The target is an Immunity protein 35 domain-containing protein from Acinetobacter, possibly just one domain of it: MTMSKKEFLRIFEQQEGYAVNEWKSLKKETPPYGQPIITLGKDEEGYFYHTNKEFMKGDEEILIEMGVTDWQIVVLK

The starting binder is an antibody Fv, numbered sequentially along each chain: VH: QVQLVQSGAEVKKPGSSVKVSCKASGYTFDLYVIHWVRQAPGQGLEWIGYIIVHSGTAEYNQNFKDKATITADESTNTAYMELSSLRSEDTAFYFCARYQRKIAYWGQGTTVTVSS VL: DIQLTQSPSSLSASVGDRVTMSCKSSQSLYYYNYDQNALAWYQQKPGKAPKLLIYWASNLASGVPSRFSGSGSGTDFTLTISSLQPEDIATYYCHQFRSGRTFGGGTKLEIK

The two are predicted to dock like this:
């Protein structure tokens, strides 16, 4: 709750192995099946991210319930 | 404050249908999933299905595919579950629920009684 | 469909006892993408909606006393109450969300 989205994403960009890519809204666009994605969410404790190793049918409901709002394709540096 | 408020008790005859409502407040309705669960008298919990509100996509327990229809109306922040061709075995307490990571929110439940 | 078998179906214990109950799944609940098991535990008292106790097999839900804990992986899971309190009288359900959604048959907990 205390860290801004911009500051959180700056810290995310320092994570090993990932290039900055465009975040897409889960509400507007479903991730491609079979692809590794990075998910971004927010809950009452703040922002979080997680690597979804292989997005599959049925995963969208789980992501929504985890508090995920955005995703991007994994792009390695 | 998140609330799910369900419609009142229903008494129905066999062969008829019932539509139970679940009105959501305290959060952005179209961002989440609404589940429906039933519990027959003296029995355990049985998942019926869910709806992803923003897309209208519903998924059902196989046992309910020809029995239940789950819908949502974003303009009124309300989810619905309709049961068709009611039989006495459909007598149960019906809940709507919304899950989020560390918390589950449940409606107060709706009794549906099917009797001649 | 994934079947969940809870045991015992009922159990009696005294206040202060350590209580354990089991949930066995017909298929692994391991969720590859999160490296966690897609299992939750619920408490239900008569006439009330279920209350979430444990999510993702071992994580304590908001507002739940620390005497509750979950453990296990794959197909075998345990709910533990470290020191039973009078308000813990309820039926306890495990719930899987790995594929579809399924509840176990429940364990009814009573105080001696």
């Amino acid at each position: 709750m205390t860290m801004s989205k911009k500051e959180f994403l700056r810290i995310f960009e320092q994570q090993e192995g990932y290039a900055v890519n465009e975040w897409k809204s889960l509400k507007k666009e479903t991730p491609p099946y079979g692809q590794p994605i990075i998910t971004l969410g927010k809950d009452e404790e703040g922002y979080f991210y997680h690597t979804n190793k292989e997005f599959m049918k049925g995963d969208e409901e789980i992501l929504i319930e985890m508090g995920v709002t955005d995703w991007q394709i994994v792009v390695l540096k | 404050q998140v609330q799910l408020v369900q419609s009142g008790a229903e008494v129905k005859k066999p062969g008829s249908s019932v539509k139970v409502s679940c009105k959501a407040s305290g959060y952005t309705f179209d961002l989440y999933v609404i589940h429906w669960v039933r519990q027959a008298p003296g029995q355990g919990l049985e998942w019926i299905g869910y709806i992803i509100v923003h897309s209208g996509t519903a998924e059902y327990n196989q046992n309910f595919k020809d029995k239940a229809t789950i819908t949502a109306d974003e303009s009124t922040n309300t989810a619905y579950m309709e049961l068709s061709s009611l039989r006495s075995e459909d007598t149960a307490f019906y809940f709507c629920a919304r899950y989020q990571r560390k918390i589950a929110y449940w409606g107060q439940g709706t009794t549906v009684t099917v009797s001649s | 469909d994934i079947q969940l078998t809870q045991s015992p179906s009922s159990l009696s214990a005294s206040v202060g006892d350590r209580v354990t109950m089991s949930c066995k799944s017909s298929q692994s609940l391991y969720y590859y993408n999160y490296d966690q098991n897609a299992l939750a535990w619920y408490q239900q008292k008569p006439g009330k909606a279920p209350k979430l106790l444990i999510y993702w097999a071992s994580n304590l839900a908001s507002g739940v006393p620390s005497r509750f804990s979950g453990s296990g992986s794959g197909t075998d899971f345990t709910l533990t109450i470290s020191s039973l309190q009078p308000e813990d009288i309820a039926t306890y359900y495990c719930h899987q969300f790995r594929s579809g959604r399924t509840f176990g048959g429940g364990t009814k907990l009573e105080i001696k």

The site centers on a helical stretch of the target, where acidic E60, E61 and E65 sit among hydrophobic I62, L63, I64 and M66. Around it lie the target's H50–N52 strand and loops carrying L26 and K27, K53, and the acidic run D43–E45.

All structures and binding effects here are computed rather than measured. Each design is compared with the parent sequence, meaning the best one so far.

## Design 1: heavy-chain R101K, light-chain Y31F

Heavy-chain R101K with light-chain Y31F likely makes the binder neither tighter nor looser than the parent sequence. In CDR-H3, lysine keeps arginine's salt bridge to target D43, backbone hydrogen bond to E65 and contact with M66. In CDR-L1, phenylalanine still rests against target I62 but lacks the hydroxyl that bonded to D59. Neither change is kept.

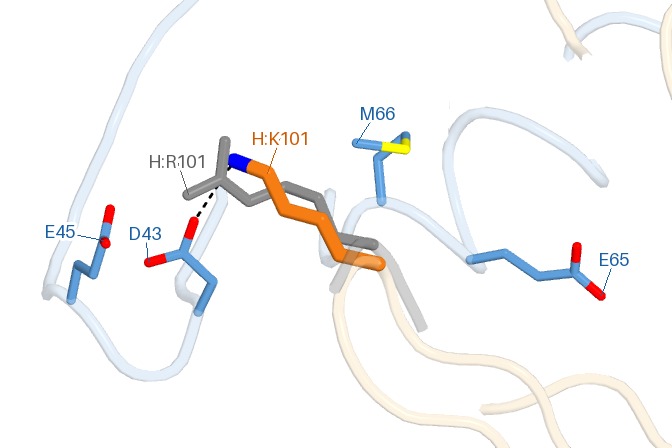
Heavy-chain R101K, with the old side chain in gray, the new one in orange, and target D43, E45, E65 and M66 in blue. Only one of the repeated predictions is pictured each time, with dashes for its possible hydrogen bonds; a bond that most other predictions lack is treated as absent in the text.

## Design 2: heavy-chain H54Y/I103H

With heavy-chain H54Y/I103H, predicted affinity improves. In CDR-H2, tyrosine keeps histidine's hydrogen bond to target E60, shifts another from the backbone of K27 to that of L26, and adds contact with L26 and I64. In CDR-H3, the new histidine hydrogen-bonds to target E44, which isoleucine only grazed.

The larger ring or the new polar partner could each help, but their effects are not separated here. Both changes enter the parent sequence.

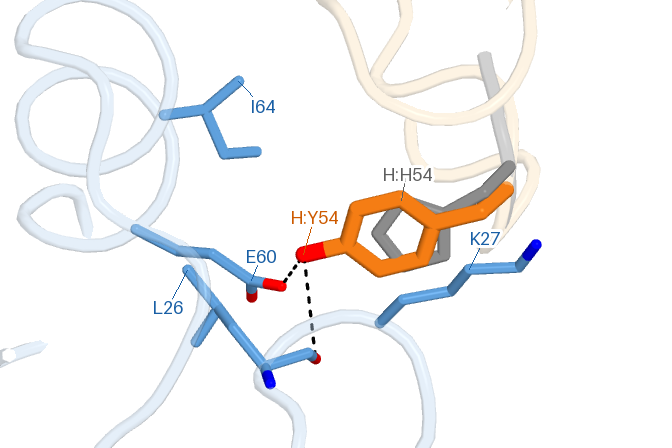
Heavy-chain H54Y beside target L26, K27, E60 and I64.

## Design 3: heavy-chain H35F/Y54R

Once heavy-chain H35F/Y54R is made, the modelled interaction is severely undermined. Phenylalanine in CDR-H1 cannot replace histidine's hydrogen bond to target E65 and finds no lasting contact. Arginine forms a salt bridge with target E60 but gives up tyrosine's packing against L26 and I64. The bridge from heavy-chain D30 to target K27 also disappears. Either change could be responsible, and both are dropped.

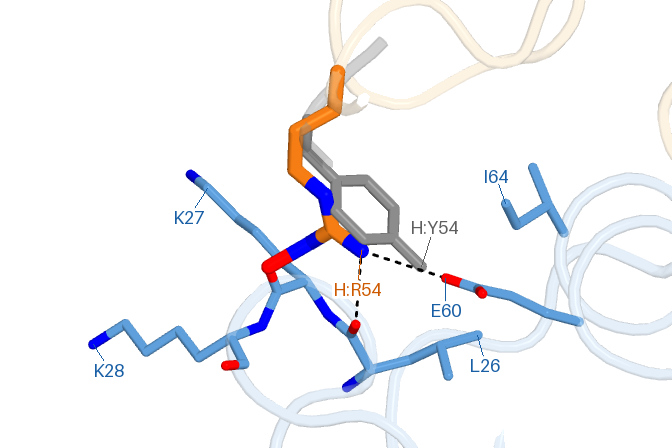
Heavy-chain Y54R beside target L26, K27, K28, E60 and I64.

## Design 4: light-chain N33D

Light-chain N33D likely leaves binding about as tight as before. The CDR-L1 asparagine hydrogen-bonds to target D59 and the backbone of K53 and E54. Aspartate keeps the K53 bond and adds one to target N52, but loses the other two and puts a negative charge near D59. Gains and losses may cancel, and the parent sequence stays.

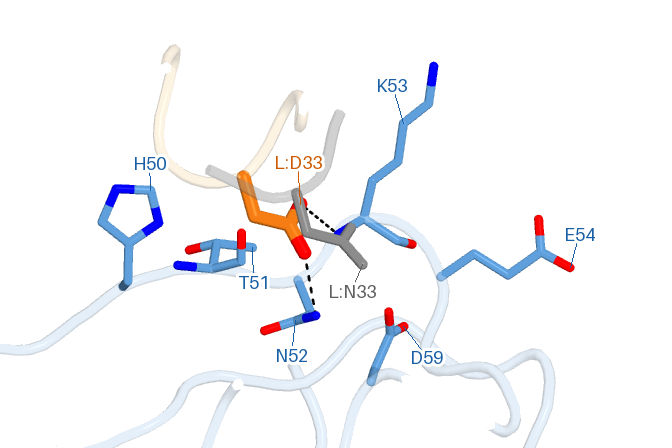
Light-chain N33D beside target H50, T51, N52, K53, E54 and D59.

## Design 5: light-chain Y31F/F97L

With light-chain Y31F/F97L, predicted affinity falls. Light-chain position 31 again loses its hydrogen bond to target D59, while in CDR-L3 leucine, like phenylalanine before it, only brushes target I62. Since Y31F is tolerated in design 1, suspicion falls on F97L, though the backgrounds differ and the contacts show no clear reason. Neither is kept.

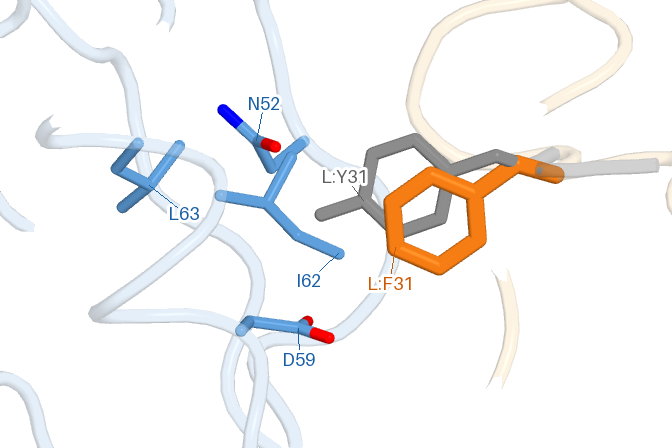
Light-chain Y31F beside target N52, D59, I62 and L63.

## Design 6: heavy-chain Y50F

After heavy-chain Y50F, the computed interaction is preserved. Either ring at this CDR-H2 position lies against target E61, suggesting that the hydroxyl adds little. The parent sequence retains tyrosine.

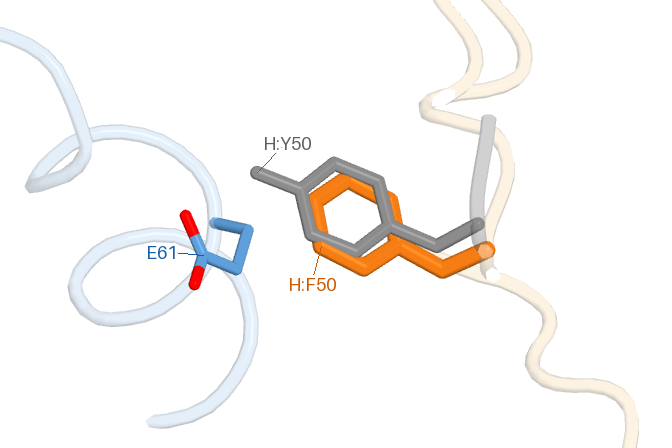
Heavy-chain Y50F beside target E61.

## Design 7: heavy-chain L31D

Heavy-chain L31D likely makes a tighter binder. The CDR-H1 leucine makes only glancing contact with target K27 and I64, whereas aspartate forms a salt bridge with K27. Elsewhere, heavy-chain K102 gains a bridge to target E44.

Although much of the site is acidic, this corner offers a positive charge, which seems to reward an acid over an underused hydrophobic side chain. The change carries forward.

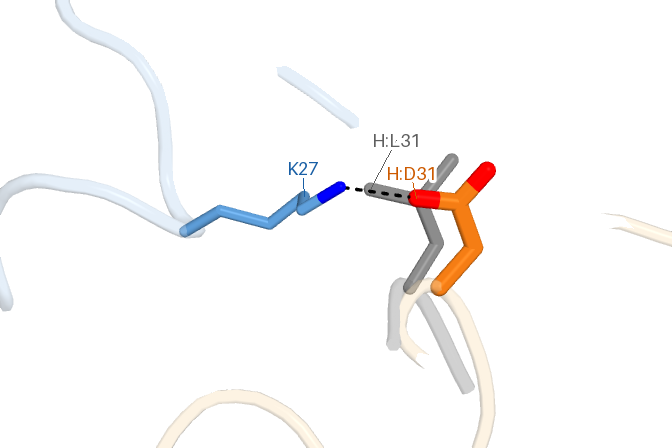
Heavy-chain L31D beside target K27.

## Design 8: heavy-chain K102N, light-chain Y32P

With heavy-chain K102N and light-chain Y32P, predicted affinity holds level. In CDR-H3, lysine's salt bridges to target E44 and E45 give way to a hydrogen bond with E44. In CDR-L1, proline loses most of tyrosine's contact with target K53. These contacts appear to be dispensable, but the changes bring no gain and are set aside.

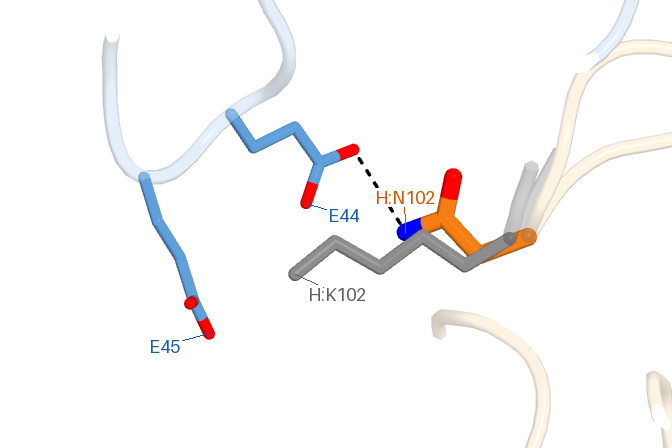
Heavy-chain K102N beside target E44 and E45.

## Design 9: light-chain N33D/A38G

Once light-chain N33D/A38G is made, the modelled interaction is strengthened. Aspartate sits against target N52 and K53 and keeps the bond to the K53 backbone, while those to H50, E54 and D59 go. This time it shows no close approach to D59's like charge. Light-chain Y34 gains a hydrogen bond to target N52, and light-chain F97 settles onto target I62.

Neither alanine nor glycine at light-chain position 38 holds a contact with the target. Since N33D alone is neutral in an earlier background, glycine may help indirectly by letting CDR-L1 sit differently. Both changes join the parent sequence.

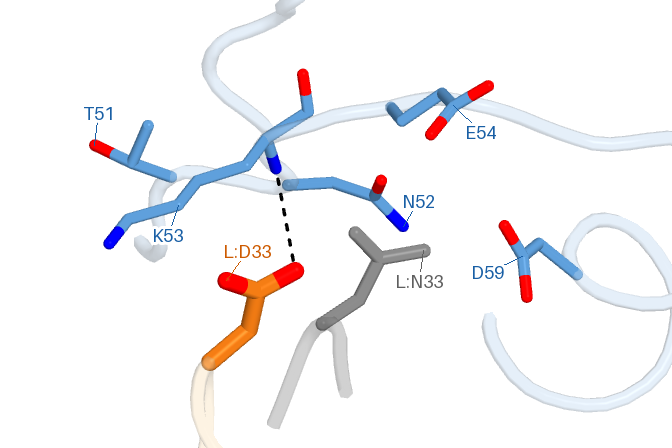
Light-chain N33D beside target T51, N52, K53, E54 and D59.

## Design 10: heavy-chain V33L

Heavy-chain V33L likely makes a looser binder. Valine in CDR-H1 fits against target E61 and I64, and leucine reaches E65 as well. However, nearby heavy-chain H35 loses its hydrogen bond and packing with target E61. The extra bulk may crowd out a useful neighbor, outweighing contacts gained elsewhere. Valine stays.

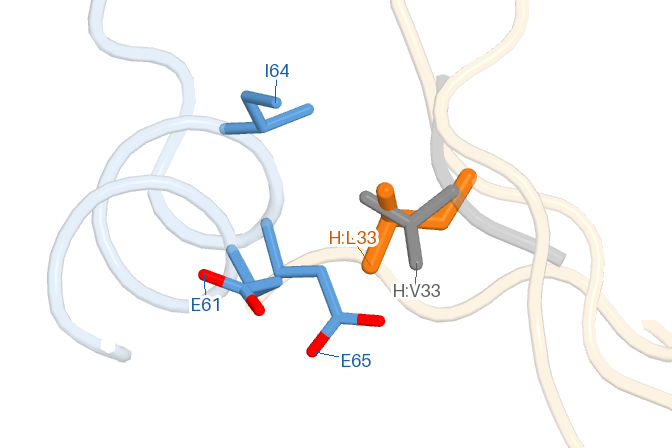
Heavy-chain V33L beside target E61, I64 and E65.

## Design 11: heavy-chain D31I

With heavy-chain D31I, predicted affinity is diminished. Isoleucine touches target K27 and I64 but cannot form aspartate's salt bridge. Heavy-chain D30 loses its own bridge to K27 too, and a new one from heavy-chain E74 apparently does not compensate. As in design 7, charge seems to serve better than hydrophobic contact here, and aspartate remains.

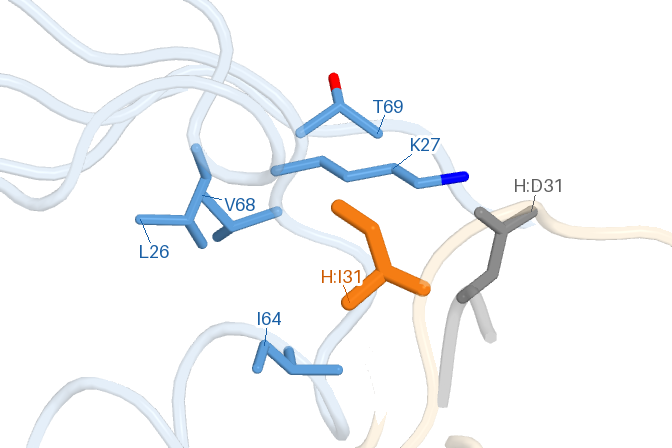
Heavy-chain D31I beside target L26, K27, I64, V68 and T69.

## Design 12: heavy-chain Y54F/K102R

After heavy-chain Y54F/K102R, the computed interaction is much as in the parent sequence. Phenylalanine loses tyrosine's hydrogen bonds to target E60 and the L26 backbone, yet lies against L26, K27 and I64. Arginine keeps lysine's contact with target E44 and adds a salt bridge to E45, while heavy-chain H103 loses its bond to E44. These effects may be small or may offset each other. Neither change is adopted.

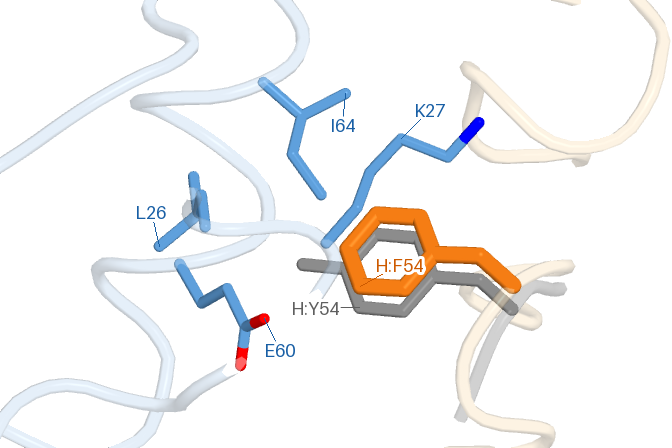
Heavy-chain Y54F beside target L26, K27, E60 and I64.

## Design 13: heavy-chain Y50K, light-chain W56R

Heavy-chain Y50K with light-chain W56R likely makes a far looser binder. Lysine keeps tyrosine's contact with target E61 and adds a salt bridge, although heavy-chain E59 loses its bridge to target K57. In CDR-L2, tryptophan covers target I62 and M66, whereas arginine finds no stable partner. Removing a large ring from that hydrophobic patch is a plausible cause, but the lysine may contribute. Both are dropped.

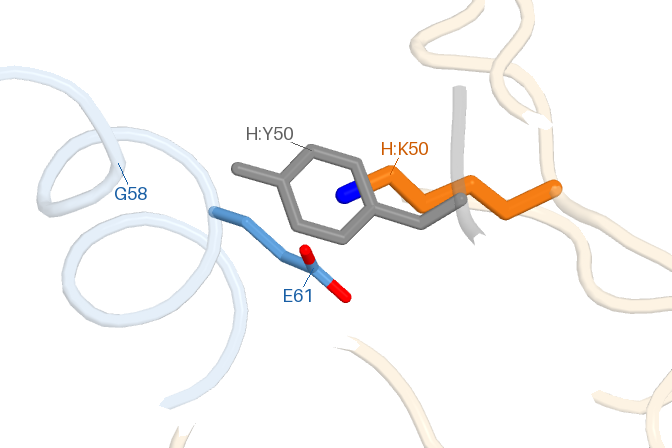
Heavy-chain Y50K beside target G58 and E61.

## Design 14: light-chain Y34T/F97V

With light-chain Y34T/F97V, predicted affinity drops. Threonine in CDR-L1 still meets target H50 and M66 but loses tyrosine's hydrogen bond to N52. Valine scarcely reaches target I62, where phenylalanine had rested. Both side chains may simply be too short, though their shares of the loss are unknown. The parent sequence keeps both rings.

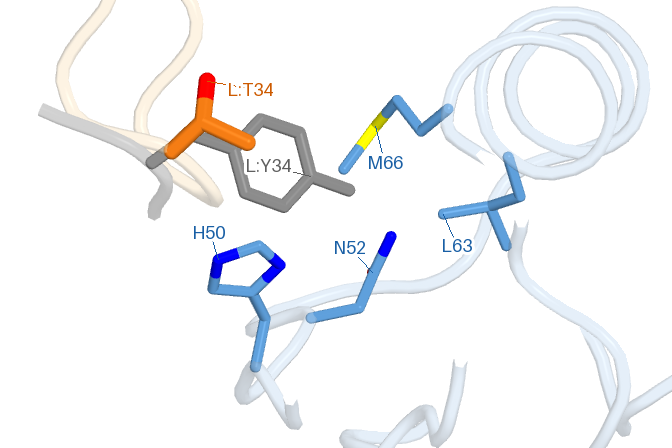
Light-chain Y34T beside target H50, N52, L63 and M66.

## Design 15: heavy-chain K102R

Once heavy-chain K102R is made alone, the modelled interaction is preserved. Arginine again keeps the contact with target E44 and adds a bridge to E45 without evident benefit, so lysine stays. This also clarifies design 12: arginine is probably not masking a loss there, so the hydroxyl of heavy-chain Y54 appears optional.

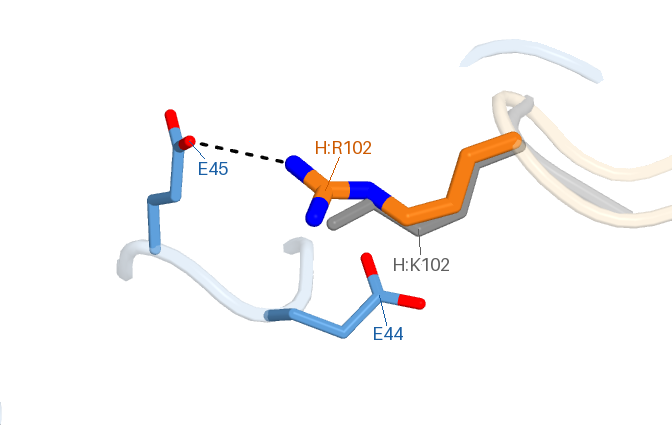
Heavy-chain K102R beside target E44 and E45.

## Design 16: heavy-chain V33I

Heavy-chain V33I likely loosens binding. Like leucine, isoleucine adds target E65 to valine's contacts with E61 and I64, and heavy-chain H35 again loses its hold on E61. The same pattern from two differently shaped side chains suggests that even one extra carbon is too much. Valine is retained.

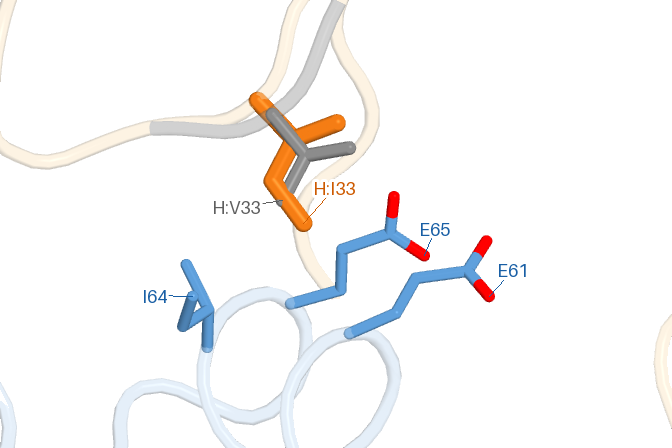
Heavy-chain V33I beside target E61, I64 and E65.

## Design 17: heavy-chain E59D

With heavy-chain E59D, predicted affinity is retained. The CDR-H2 glutamate forms a salt bridge with target K57, which the shorter aspartate no longer reliably reaches. That bridge seems to be worth little, as is common for charge pairs that compete with water. The parent sequence is unchanged.

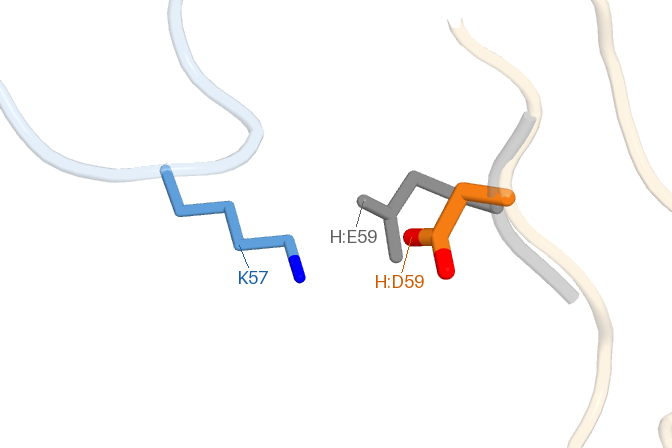
Heavy-chain E59D beside target K57.

## Design 18: heavy-chain V33A/R101K

After heavy-chain V33A/R101K, the computed interaction is about the same. Alanine gives up most of valine's contact with target E61 and I64, and heavy-chain H35 loses its bond to target E65. New contacts, including heavy-chain Y32 against target I64, may compensate. Lysine again preserves arginine's bridge to target D43 and backbone bond to E65. Neither change carries forward.

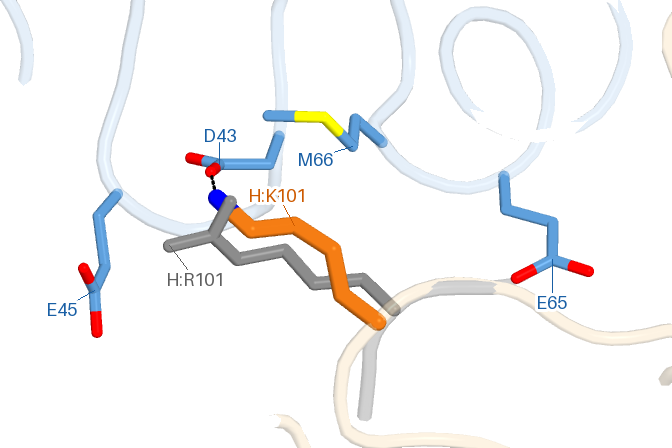
Heavy-chain R101K beside target D43, E45, E65 and M66.

## The best design and what the target wants

The best sequence overall is that of design 9: VH: QVQLVQSGAEVKKPGSSVKVSCKASGYTFDDYVIHWVRQAPGQGLEWIGYIIVYSGTAEYNQNFKDKATITADESTNTAYMELSSLRSEDTAFYFCARYQRKHAYWGQGTTVTVSS VL: DIQLTQSPSSLSASVGDRVTMSCKSSQSLYYYDYDQNGLAWYQQKPGKAPKLLIYWASNLASGVPSRFSGSGSGTDFTLTISSLQPEDIATYYCHQFRSGRTFGGGTKLEIK

It carries heavy-chain L31D/H54Y/I103H and light-chain N33D/A38G. It is predicted to bind far better than the starting antibody, with moderate confidence in the modelled interface.

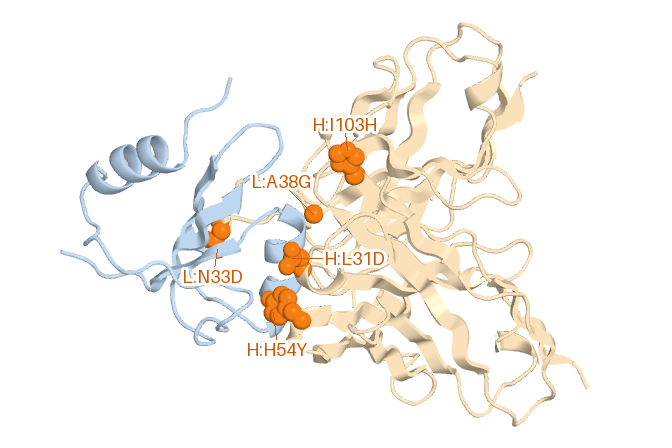
The final complex, with the target in pale blue, the binder in pale orange and the side chains that differ from the start as orange spheres.

The predictions favor aromatic rings over the target's hydrophobic surfaces: heavy-chain Y54 against target I64 and the L26–K27 loop, light-chain W56 over target I62 and M66, light-chain F97 on target I62, and light-chain Y34 by target H50 and M66. Phenylalanine also serves at heavy-chain positions 54 and 50. Every design that puts a non-aromatic residue in place of one of those four rings fares worse, although each includes a second change.

Among polar contacts, the clearest preference is for aspartate at heavy-chain position 31, joining heavy-chain D30 at target K27. The target's acidic loop is met by arginine or lysine at heavy-chain position 101 and by heavy-chain H103, whose separate value is unknown. Target E61 and E65 pair with heavy-chain H35 and light-chain R101, the latter never varied. Beside them, heavy-chain position 33 does best when small, as valine or perhaps alanine. In CDR-L1, light-chain D33 is favored together with G38.

The predictions argue against enlarging heavy-chain V33, putting a hydrophobic residue at heavy-chain position 31, or trading central rings for charged side chains. Salt bridges from heavy-chain positions 59 and 102 come and go with little computed effect, so the value of a charge pair appears to depend on where it sits.